Binder side chains on the helical face of the TOM1-like protein 6 VHS domain

The chemical problem at this site is to cover a helical surface where aliphatic side chains lie among polar and charged ones, which are costly to bury without partners. The target is the VHS domain of Arabidopsis thaliana TOM1-like protein 6, and the binder is a helical minibinder of 63 residues. All structures and outcomes here are computed predictions, untested by experiment.

Target sequence: ATSDLLLGPDWTTNMEICDSVNSLHWQAKDVVKAVKKRLQHKSSRVQLLALTLLETLVKNCGDYLHHQVAEKNILGEMVKIVKKKADMQVRDKILVMVDSWQQAFGGPEGKYPQYYWAYDELRRSGVEFP

Starting binder: HSERERERREREEEMLELALAFLDYLDRAYDEGDEEALRIAEELLRALQTIDFERGFEIIRSA

The two are predicted to dock like this:
Amino acid sequence: ATSDLLLGPDWTTNMEICDSVNSLHWQAKDVVKAVKKRLQHKSSRVQLLALTLLETLVKNCGDYLHHQVAEKNILGEMVKIVKKKADMQVRDKILVMVDSWQQAFGGPEGKYPQYYWAYDELRRSGVEFP
Amino acid sequence: HSERERERREREEEMLELALAFLDYLDRAYDEGDEEALRIAEELLRALQTIDFERGFEIIRSA
């Protein structure tokens, strides 16, 4: 006989789901910390790749990720990049992302107001969104 | 309701695992000049984008 008869596939799947919920907090924290580091990189290509990752995560991830984006002030880093004489491709990518997010996430009264605050800061500074 | 939440958490875990791997390889690619690490990082980013398309398409069809 095989030991597989002692544990059904449904029990294994349920344990994996529980582990996933418990790990999301730490994974979100580590990912956002690492993204912030890459936004501070000198290479515009590194910055673009990190922004592409962040865009995908903000679109698809839940409260743990959004909380970390706020806590680590990722949007403040993005605003700094726009305000510097940065690479235009990086600047344009950030503007597209921030504009999309402020529309998606409900403004200053929404669940994730950090996206509106970044948008509003840029708009008030005279930045033209695409 | 609970099935959609489970699917969301599973997708999120998978994306975060790939994201961490991507960021590790990106470090090696640009800080150490490792061309193979760059190729792997680009493959991981493509995998993330594939998950996004597949999950987004599934969500739209089920709505």

Each variant is compared with its parent, the best design so far. Swaps are always in the binder, and residues in three-letter form are the target's unless marked otherwise.

1. The swaps are leucine 20 to lysine, tyrosine 30 to alanine and leucine 48 to isoleucine. Originally, position 20 touches Asp30 and Val31, position 30 lies against Arg45 and Val46, and position 48 grazes Leu53 and Thr56. Predicted affinity is higher, and this variant becomes the parent. The lysine keeps Val31, the alanine meets His41 and the isoleucine settles against Leu53. Firmer nonpolar packing may help, but no swap is isolated.

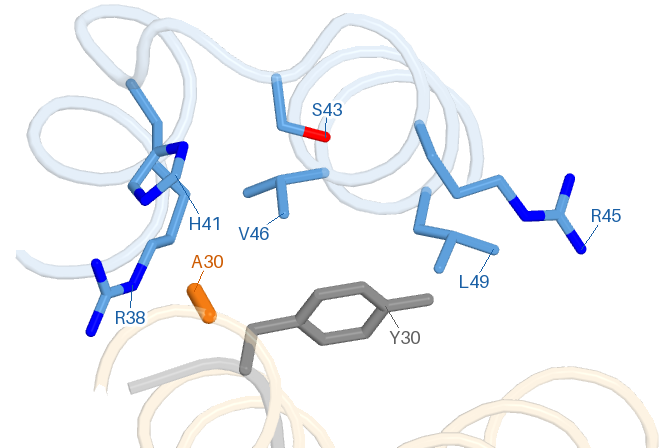
Tyrosine 30 to alanine near target His41, Arg45 and Val46, with the old side chain gray, the new one orange and target residues blue. Here and below, any dashes link polar atoms that lie close in one sampled model; some don't hold up in repeat predictions, and the text doesn't count them.

2. This variant changes alanine 19 to methionine, leucine 23 to tryptophan and arginine 55 to glutamate. The alanine and leucine, both in the first helix, share Val31 and Leu53, the leucine also covers Ala34 and Val35, and the arginine brushes Asn60. The calculation disfavors it. The pose shifts, methionine loses Leu53, tryptophan trades Val31 for Arg38, and glutamate has no lasting partner. Two larger side chains may crowd this nonpolar patch.

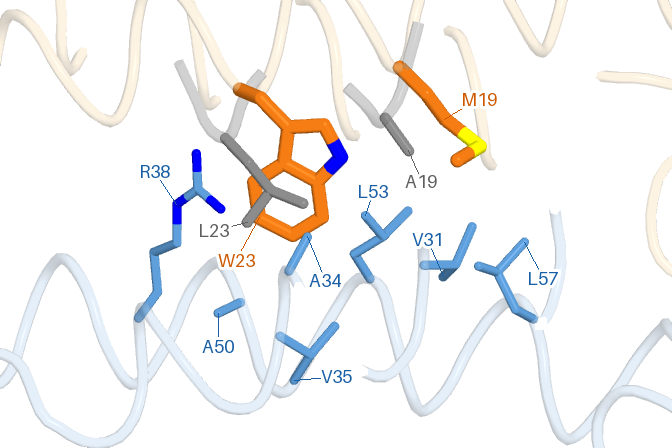
Leucine 23 to tryptophan and alanine 19 to methionine, with target Val31, Arg38 and Leu53.

3. The only swap is lysine 20 to tyrosine, at a position resting on Val31. The predicted effect is negative. The ring lies against Asp30 instead, so it may be exchanging a useful nonpolar contact for a poorer one beside a carboxylate.

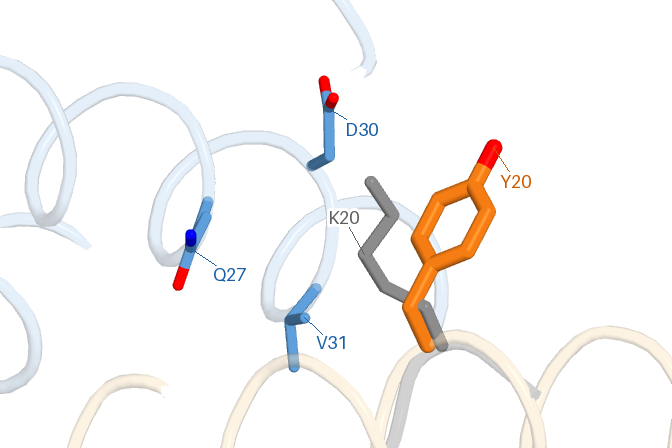
Lysine 20 to tyrosine, with target Gln27, Asp30 and Val31.

4. Histidine 1 to leucine accompanies aspartate 27 to tyrosine and aspartate 31 to glutamate. The histidine has no regular partner, while both aspartates form salt bridges with Arg38. Predicted affinity is far lower. The binder cannot be placed reliably, so its new contacts are unknown. Disrupted charge pairing with Arg38 is a plausible cause.

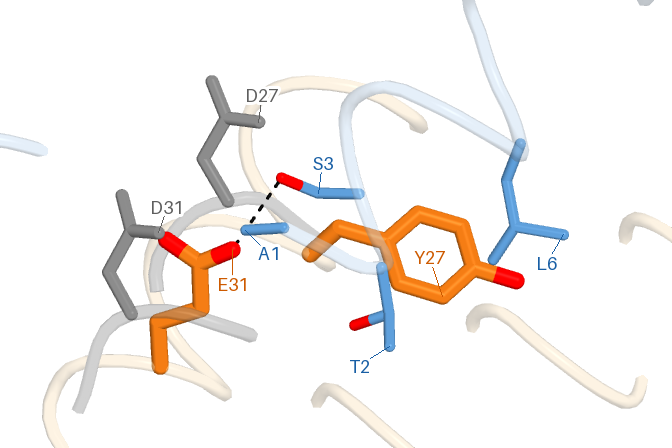
Aspartate 27 to tyrosine and aspartate 31 to glutamate, with the parent overlaid on the variant's pose near target Ala1, Thr2, Ser3 and Leu6.

5. Here the swaps are leucine 23 to phenylalanine, aspartate 24 to lysine and glutamate 42 to leucine. The old leucine sits among Val31, Ala34, Val35 and Leu53, the aspartate is unengaged, and the second-helix glutamate pairs with Arg45 and touches Leu49. The variant is strongly disfavored by the calculation. Phenylalanine leaves Val31 and adds Arg38 and Ala50, lysine stays unengaged, and the Arg45 bridge disappears. Binder Leu26 and Asp27 stop packing against Arg38, suggesting that the ring disturbs its neighbors.

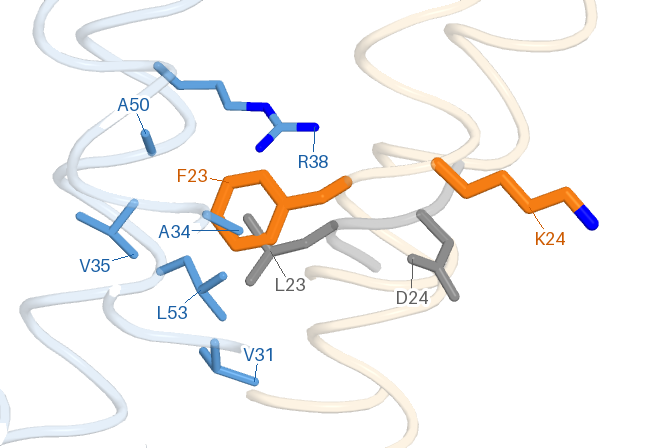
Leucine 23 to phenylalanine and aspartate 24 to lysine, with target Val35, Arg38 and Ala50.

6. Alanine 30 to phenylalanine joins aspartate 31 to glutamate and glutamate 42 to leucine. The alanine touches His41, and the acids pair with Arg38 and Arg45 respectively. Predicted affinity is about the same. The ring covers Arg45 and Val46, the new glutamate hydrogen-bonds to His41, and leucine touches Leu49. These contacts may offset the lost salt bridges.

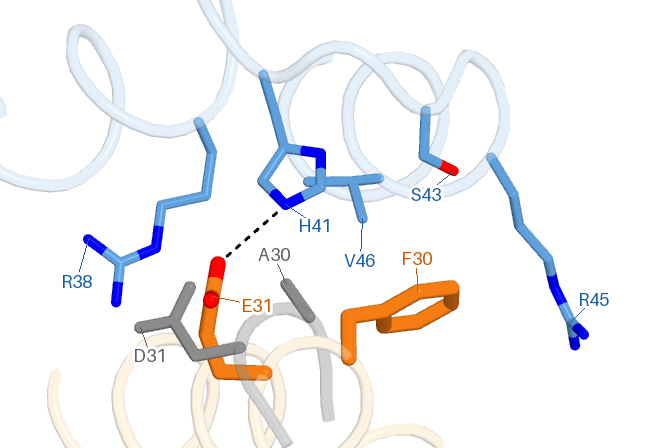
Alanine 30 to phenylalanine and aspartate 31 to glutamate, with target Arg38, His41 and Arg45.

7. This variant combines glutamate 13 to histidine, leucine 16 to asparagine and glutamate 42 to aspartate. In the parent, position 13 hydrogen-bonds to Ser23, position 16 touches Leu24 and Gln27, and position 42 pairs with Arg45. The predicted effect is strongly negative. Histidine and asparagine both hydrogen-bond to Gln27, while the shorter acid loses Arg45. The new polar bonds probably cannot repay the loss of leucine's nonpolar surface and the salt bridge together.

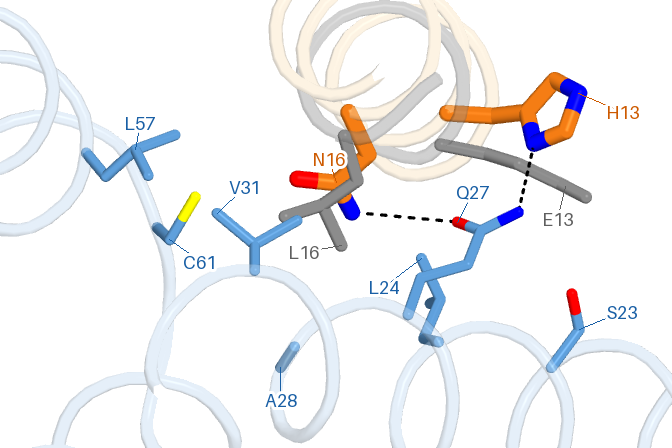
Leucine 16 to asparagine and glutamate 13 to histidine, with target Ser23, Leu24 and Gln27.

8. The first helix takes leucine 16 to isoleucine, phenylalanine 22 to isoleucine and leucine 26 to glycine. Position 16 starts against Leu24 and Gln27, position 22 against Leu49 and Leu53, and position 26 against Arg38, Val46 and Leu49. Predicted affinity is lower. Binder Ile16 meets Gln27, Ala28 and Val31, but the other two only skim the target. Thinner cover over Leu49 is a likely cost, and glycine may also loosen the helix.

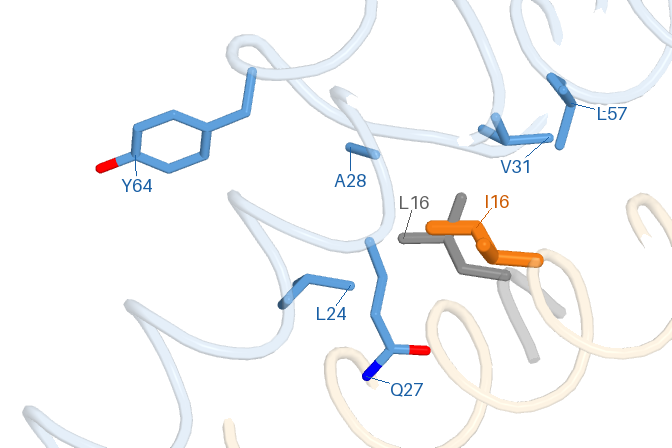
Leucine 16 to isoleucine, with target Gln27, Ala28 and Val31.

9. The swaps are leucine 16 to histidine, alanine 30 to aspartate and, in the third helix, isoleucine 59 to tyrosine. The leucine contacts Leu24 and Gln27, the alanine His41, and the isoleucine Lys59. The calculation disfavors the combination. Histidine adds Ala28, aspartate hydrogen-bonds to Ser43 and touches Val46, and tyrosine extends to Ala104 and Phe105. These gains do not explain the result, though burying polar groups may carry a penalty.

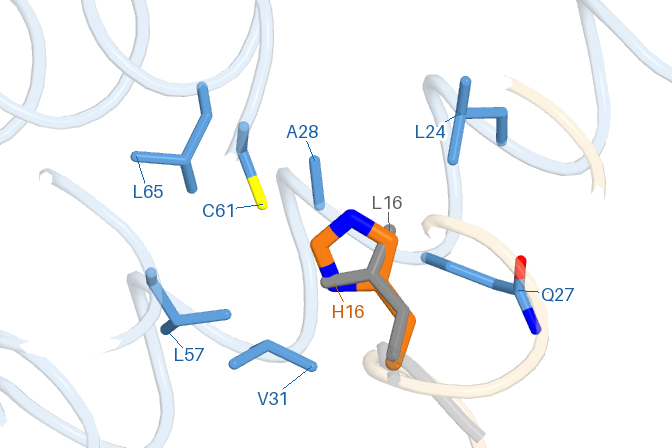
Leucine 16 to histidine, with target Leu24, Gln27 and Ala28.

10. Methionine 15 to arginine comes with leucine 16 to tryptophan and lysine 20 to leucine. The methionine spans Thr56, Leu57 and Asn60, the leucine touches Leu24 and Gln27, and the lysine meets Val31. There is little predicted change. Arginine keeps only Leu57 and the new leucine keeps Val31, while tryptophan spreads to Ala28, Val31, Leu57 and Cys61 and hydrogen-bonds to Tyr64. Its wider reach may balance the loss of methionine.

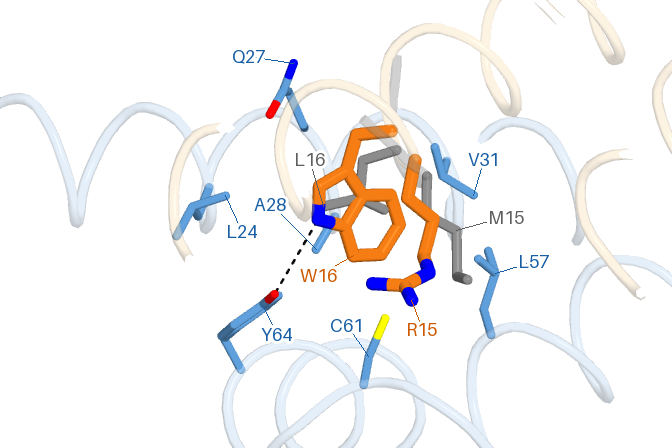
Leucine 16 to tryptophan and methionine 15 to arginine, with target Leu57, Cys61 and Tyr64.

11. This variant carries glutamate 42 to leucine, arginine 46 to aspartate and isoleucine 60 to leucine. Only the glutamate consistently engages the target, at Arg45 and Leu49. The calculation has no clear preference. Binder Leu42 keeps Leu49 without the salt bridge, and the other two remain off the interface, so the contacts leave the even result unexplained.

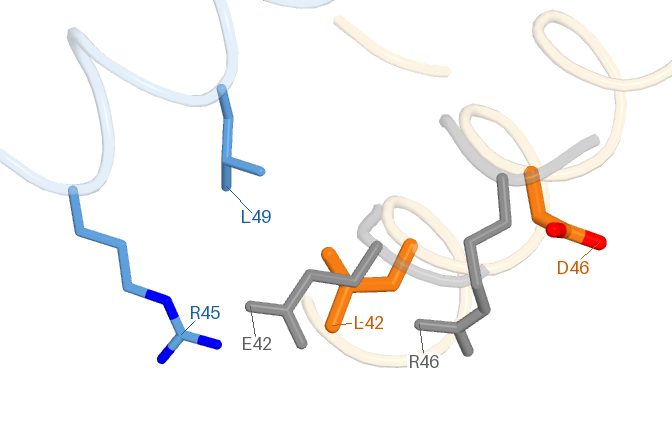
Glutamate 42 to leucine and arginine 46 to aspartate, with target Arg45 and Leu49.

12. Lysine 20 to leucine, made alone, restores the starting residue beside Val31. Predicted affinity is essentially unchanged. The leucine touches Gln27 and Asp30 as well as Val31. Either side chain seems to serve, which suggests that the gain in variant 1 comes from position 30, position 48 or both.

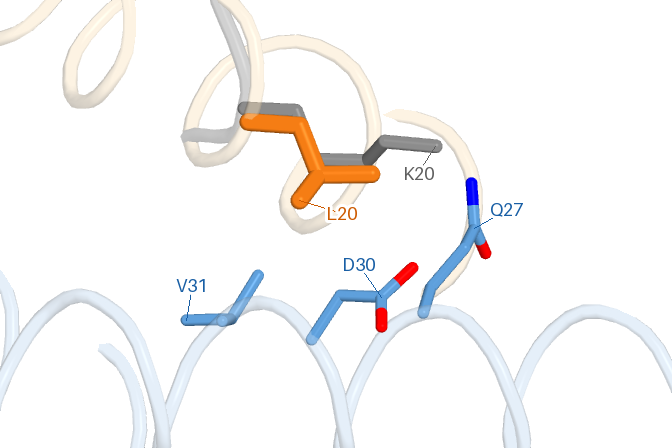
Lysine 20 to leucine, with target Gln27, Asp30 and Val31.

13. Glutamate 42 to leucine now stands alone, replacing the acid that pairs with Arg45 and touches Leu49. The predicted effect is negative. Leucine retains only Leu49, apparently too little to replace the salt bridge. The accompanying swaps in variants 6 and 11 may mask this cost.

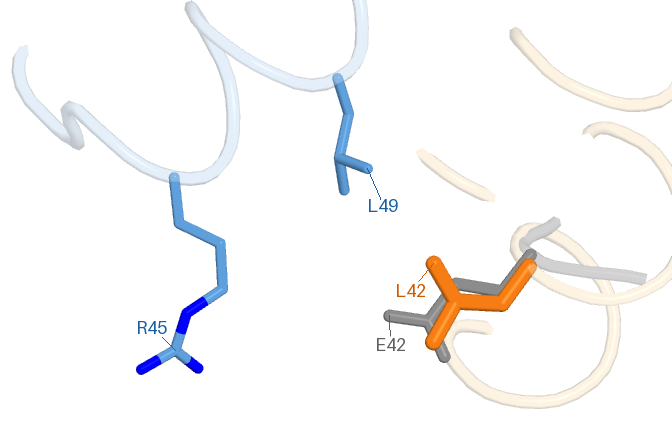
Glutamate 42 to leucine, with target Arg45 and Leu49.

14. The swaps are arginine 9 to leucine, glutamate 13 to tyrosine and phenylalanine 22 to tyrosine. The arginine lies on Leu24, the glutamate hydrogen-bonds to Ser23, and the phenylalanine covers Leu49 and Leu53. The variant is favored by the calculation and becomes the parent. Binder Leu9 meets Ser20, Val21 and Leu24, while binder Tyr13 rests against Gln27 and forms a backbone hydrogen bond to it. Binder Tyr22 keeps the ring contacts and hydrogen-bonds to the backbone of Leu49. Added burial and hydrogen bonding may both contribute, in unknown shares.

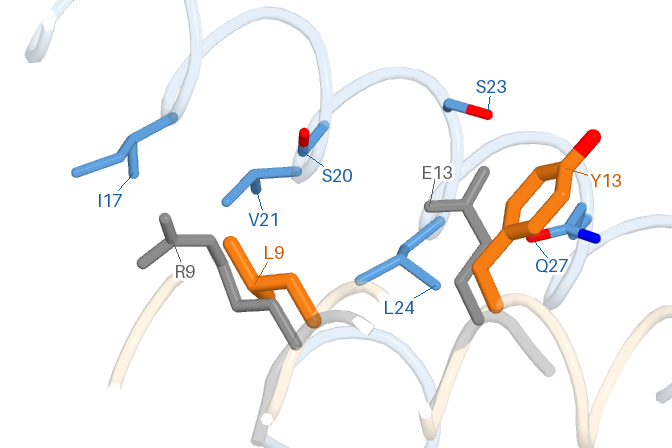
Glutamate 13 to tyrosine and arginine 9 to leucine, with target Ser20, Val21, Leu24 and Gln27.

15. Glutamate 12 to isoleucine joins tyrosine 13 to glutamine and leucine 26 to tyrosine. The glutamate contacts Leu24 and Cys61, the old tyrosine Gln27, and the leucine Leu49. Predicted affinity is lower. Isoleucine keeps the same partners, glutamine turns to Ser23 and Leu24, and the new tyrosine covers Val46 and Leu49. Binder Tyr22 loses both its packing and its hydrogen bond at Leu49, perhaps displaced by the neighboring ring.

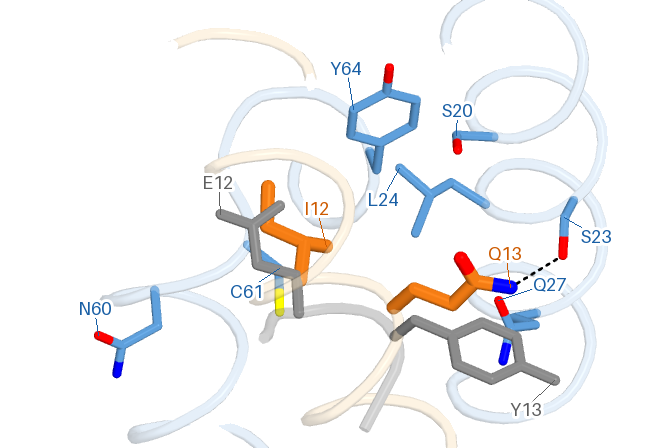
Glutamate 12 to isoleucine and tyrosine 13 to glutamine, with target Ser23, Leu24, Gln27 and Cys61.

16. The single swap is glutamate 42 to tyrosine, at the position paired with Arg45. The predicted effect is slightly positive, making this the parent. Tyrosine gives up the salt bridge and lies against Leu49. Its broad ring may repay that loss where leucine's smaller surface does not.

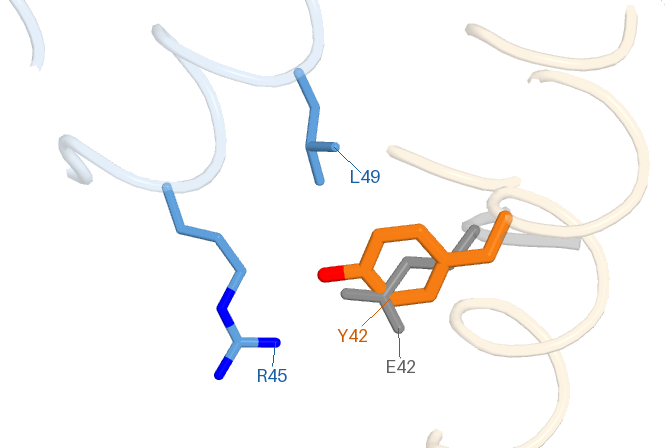
Glutamate 42 to tyrosine, with target Arg45 and Leu49.

17. This variant changes leucine 16 to phenylalanine, leucine 23 to phenylalanine and isoleucine 51 to methionine. Position 16 now contacts Gln27, Ala28, Val31 and Leu57, position 23 contacts Ala34, Val35, Arg38 and Leu53, and loop position 51 grazes Asn60. It is disfavored by the calculation. Binder Phe16 adds Leu24, Cys61 and Leu65, and methionine rests on Asn60. Binder Phe23 adds Ala50 but loses a backbone hydrogen bond to Arg38. Binder Ala19 also leaves Leu57, so the rings may prop the helix away from the target.

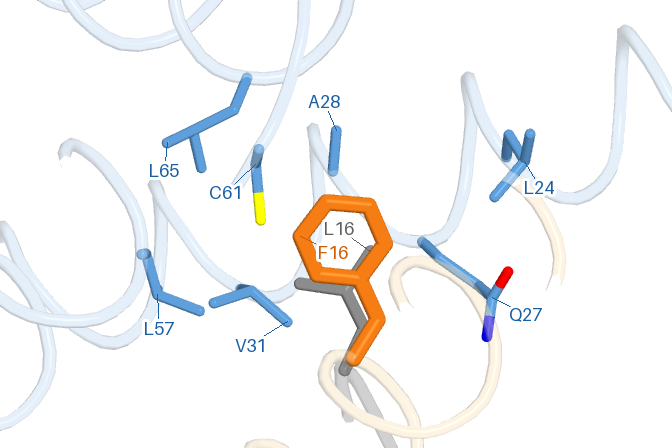
Leucine 16 to phenylalanine, with target Leu24, Val31, Leu57 and Leu65.

18. The swaps are tyrosine 13 to serine, methionine 15 to phenylalanine and leucine 23 to aspartate. The tyrosine touches Ser23 and Gln27, the methionine Leu57 and Asn60, and the leucine Ala34, Val35, Arg38 and Leu53. Predicted affinity is much lower. Serine hydrogen-bonds to Gln27, phenylalanine meets Thr56, Leu57 and Cys61, and aspartate pairs with Arg38 but abandons Val35 and Leu53. A charge in this nonpolar patch probably costs more than its salt bridge returns, though the other swaps may contribute.

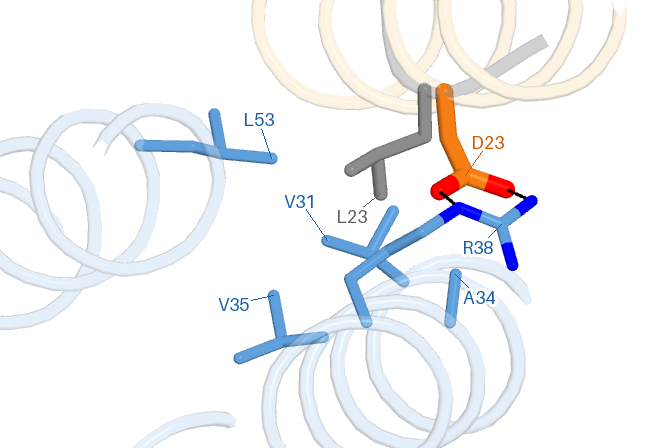
Leucine 23 to aspartate, with target Ala34, Val35, Arg38 and Leu53.

The best design is variant 16, which also carries the swaps of variants 1 and 14. The calculation strongly favors it over the start and models its interface with confidence.

Final binder: HSERERERLEREYEMLELAKAYLDYLDRAADEGDEEALRIAYELLRAIQTIDFERGFEIIRSA

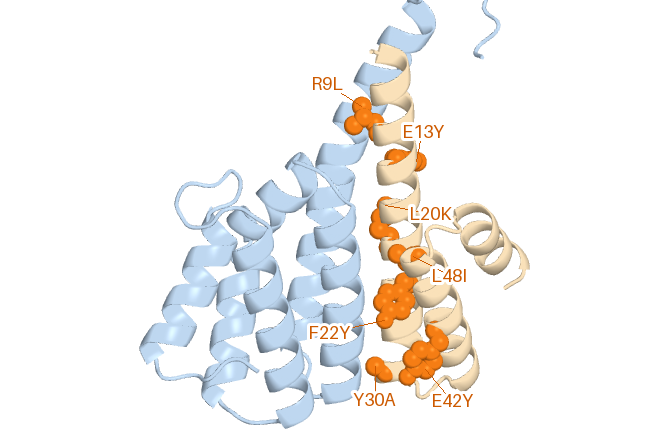
The final complex, with the target pale blue, the binder pale orange and side chains that differ from the start as orange spheres.

The predictions favor a compact nonpolar core on the binder's first helix, where Leu16, Ala19 and Leu23 cover the target around Val31, Val35, Leu53 and Leu57. Binder Met15, Tyr22 and Leu26 extend that surface, supported by binder Leu45 and Ile48 from the second helix. At the edges, the preferred design pairs binder Asp27 with Arg38 and carries leucine at position 9 with tyrosines at 13 and 22, a trio favored as a group. Position 42 does slightly better with tyrosine than glutamate, and position 20 accepts lysine or leucine.

The predictions argue against tyrosine at position 20 and a lone swap to leucine at 42. On the less direct evidence of combined swaps, they also disfavor rings or an acid at 23, asparagine or histidine at 16, smaller side chains at 22 and 26, and loss of the acid at 27. A side chain that touches more of this target does not necessarily raise predicted affinity, especially when its neighbors lose their contacts.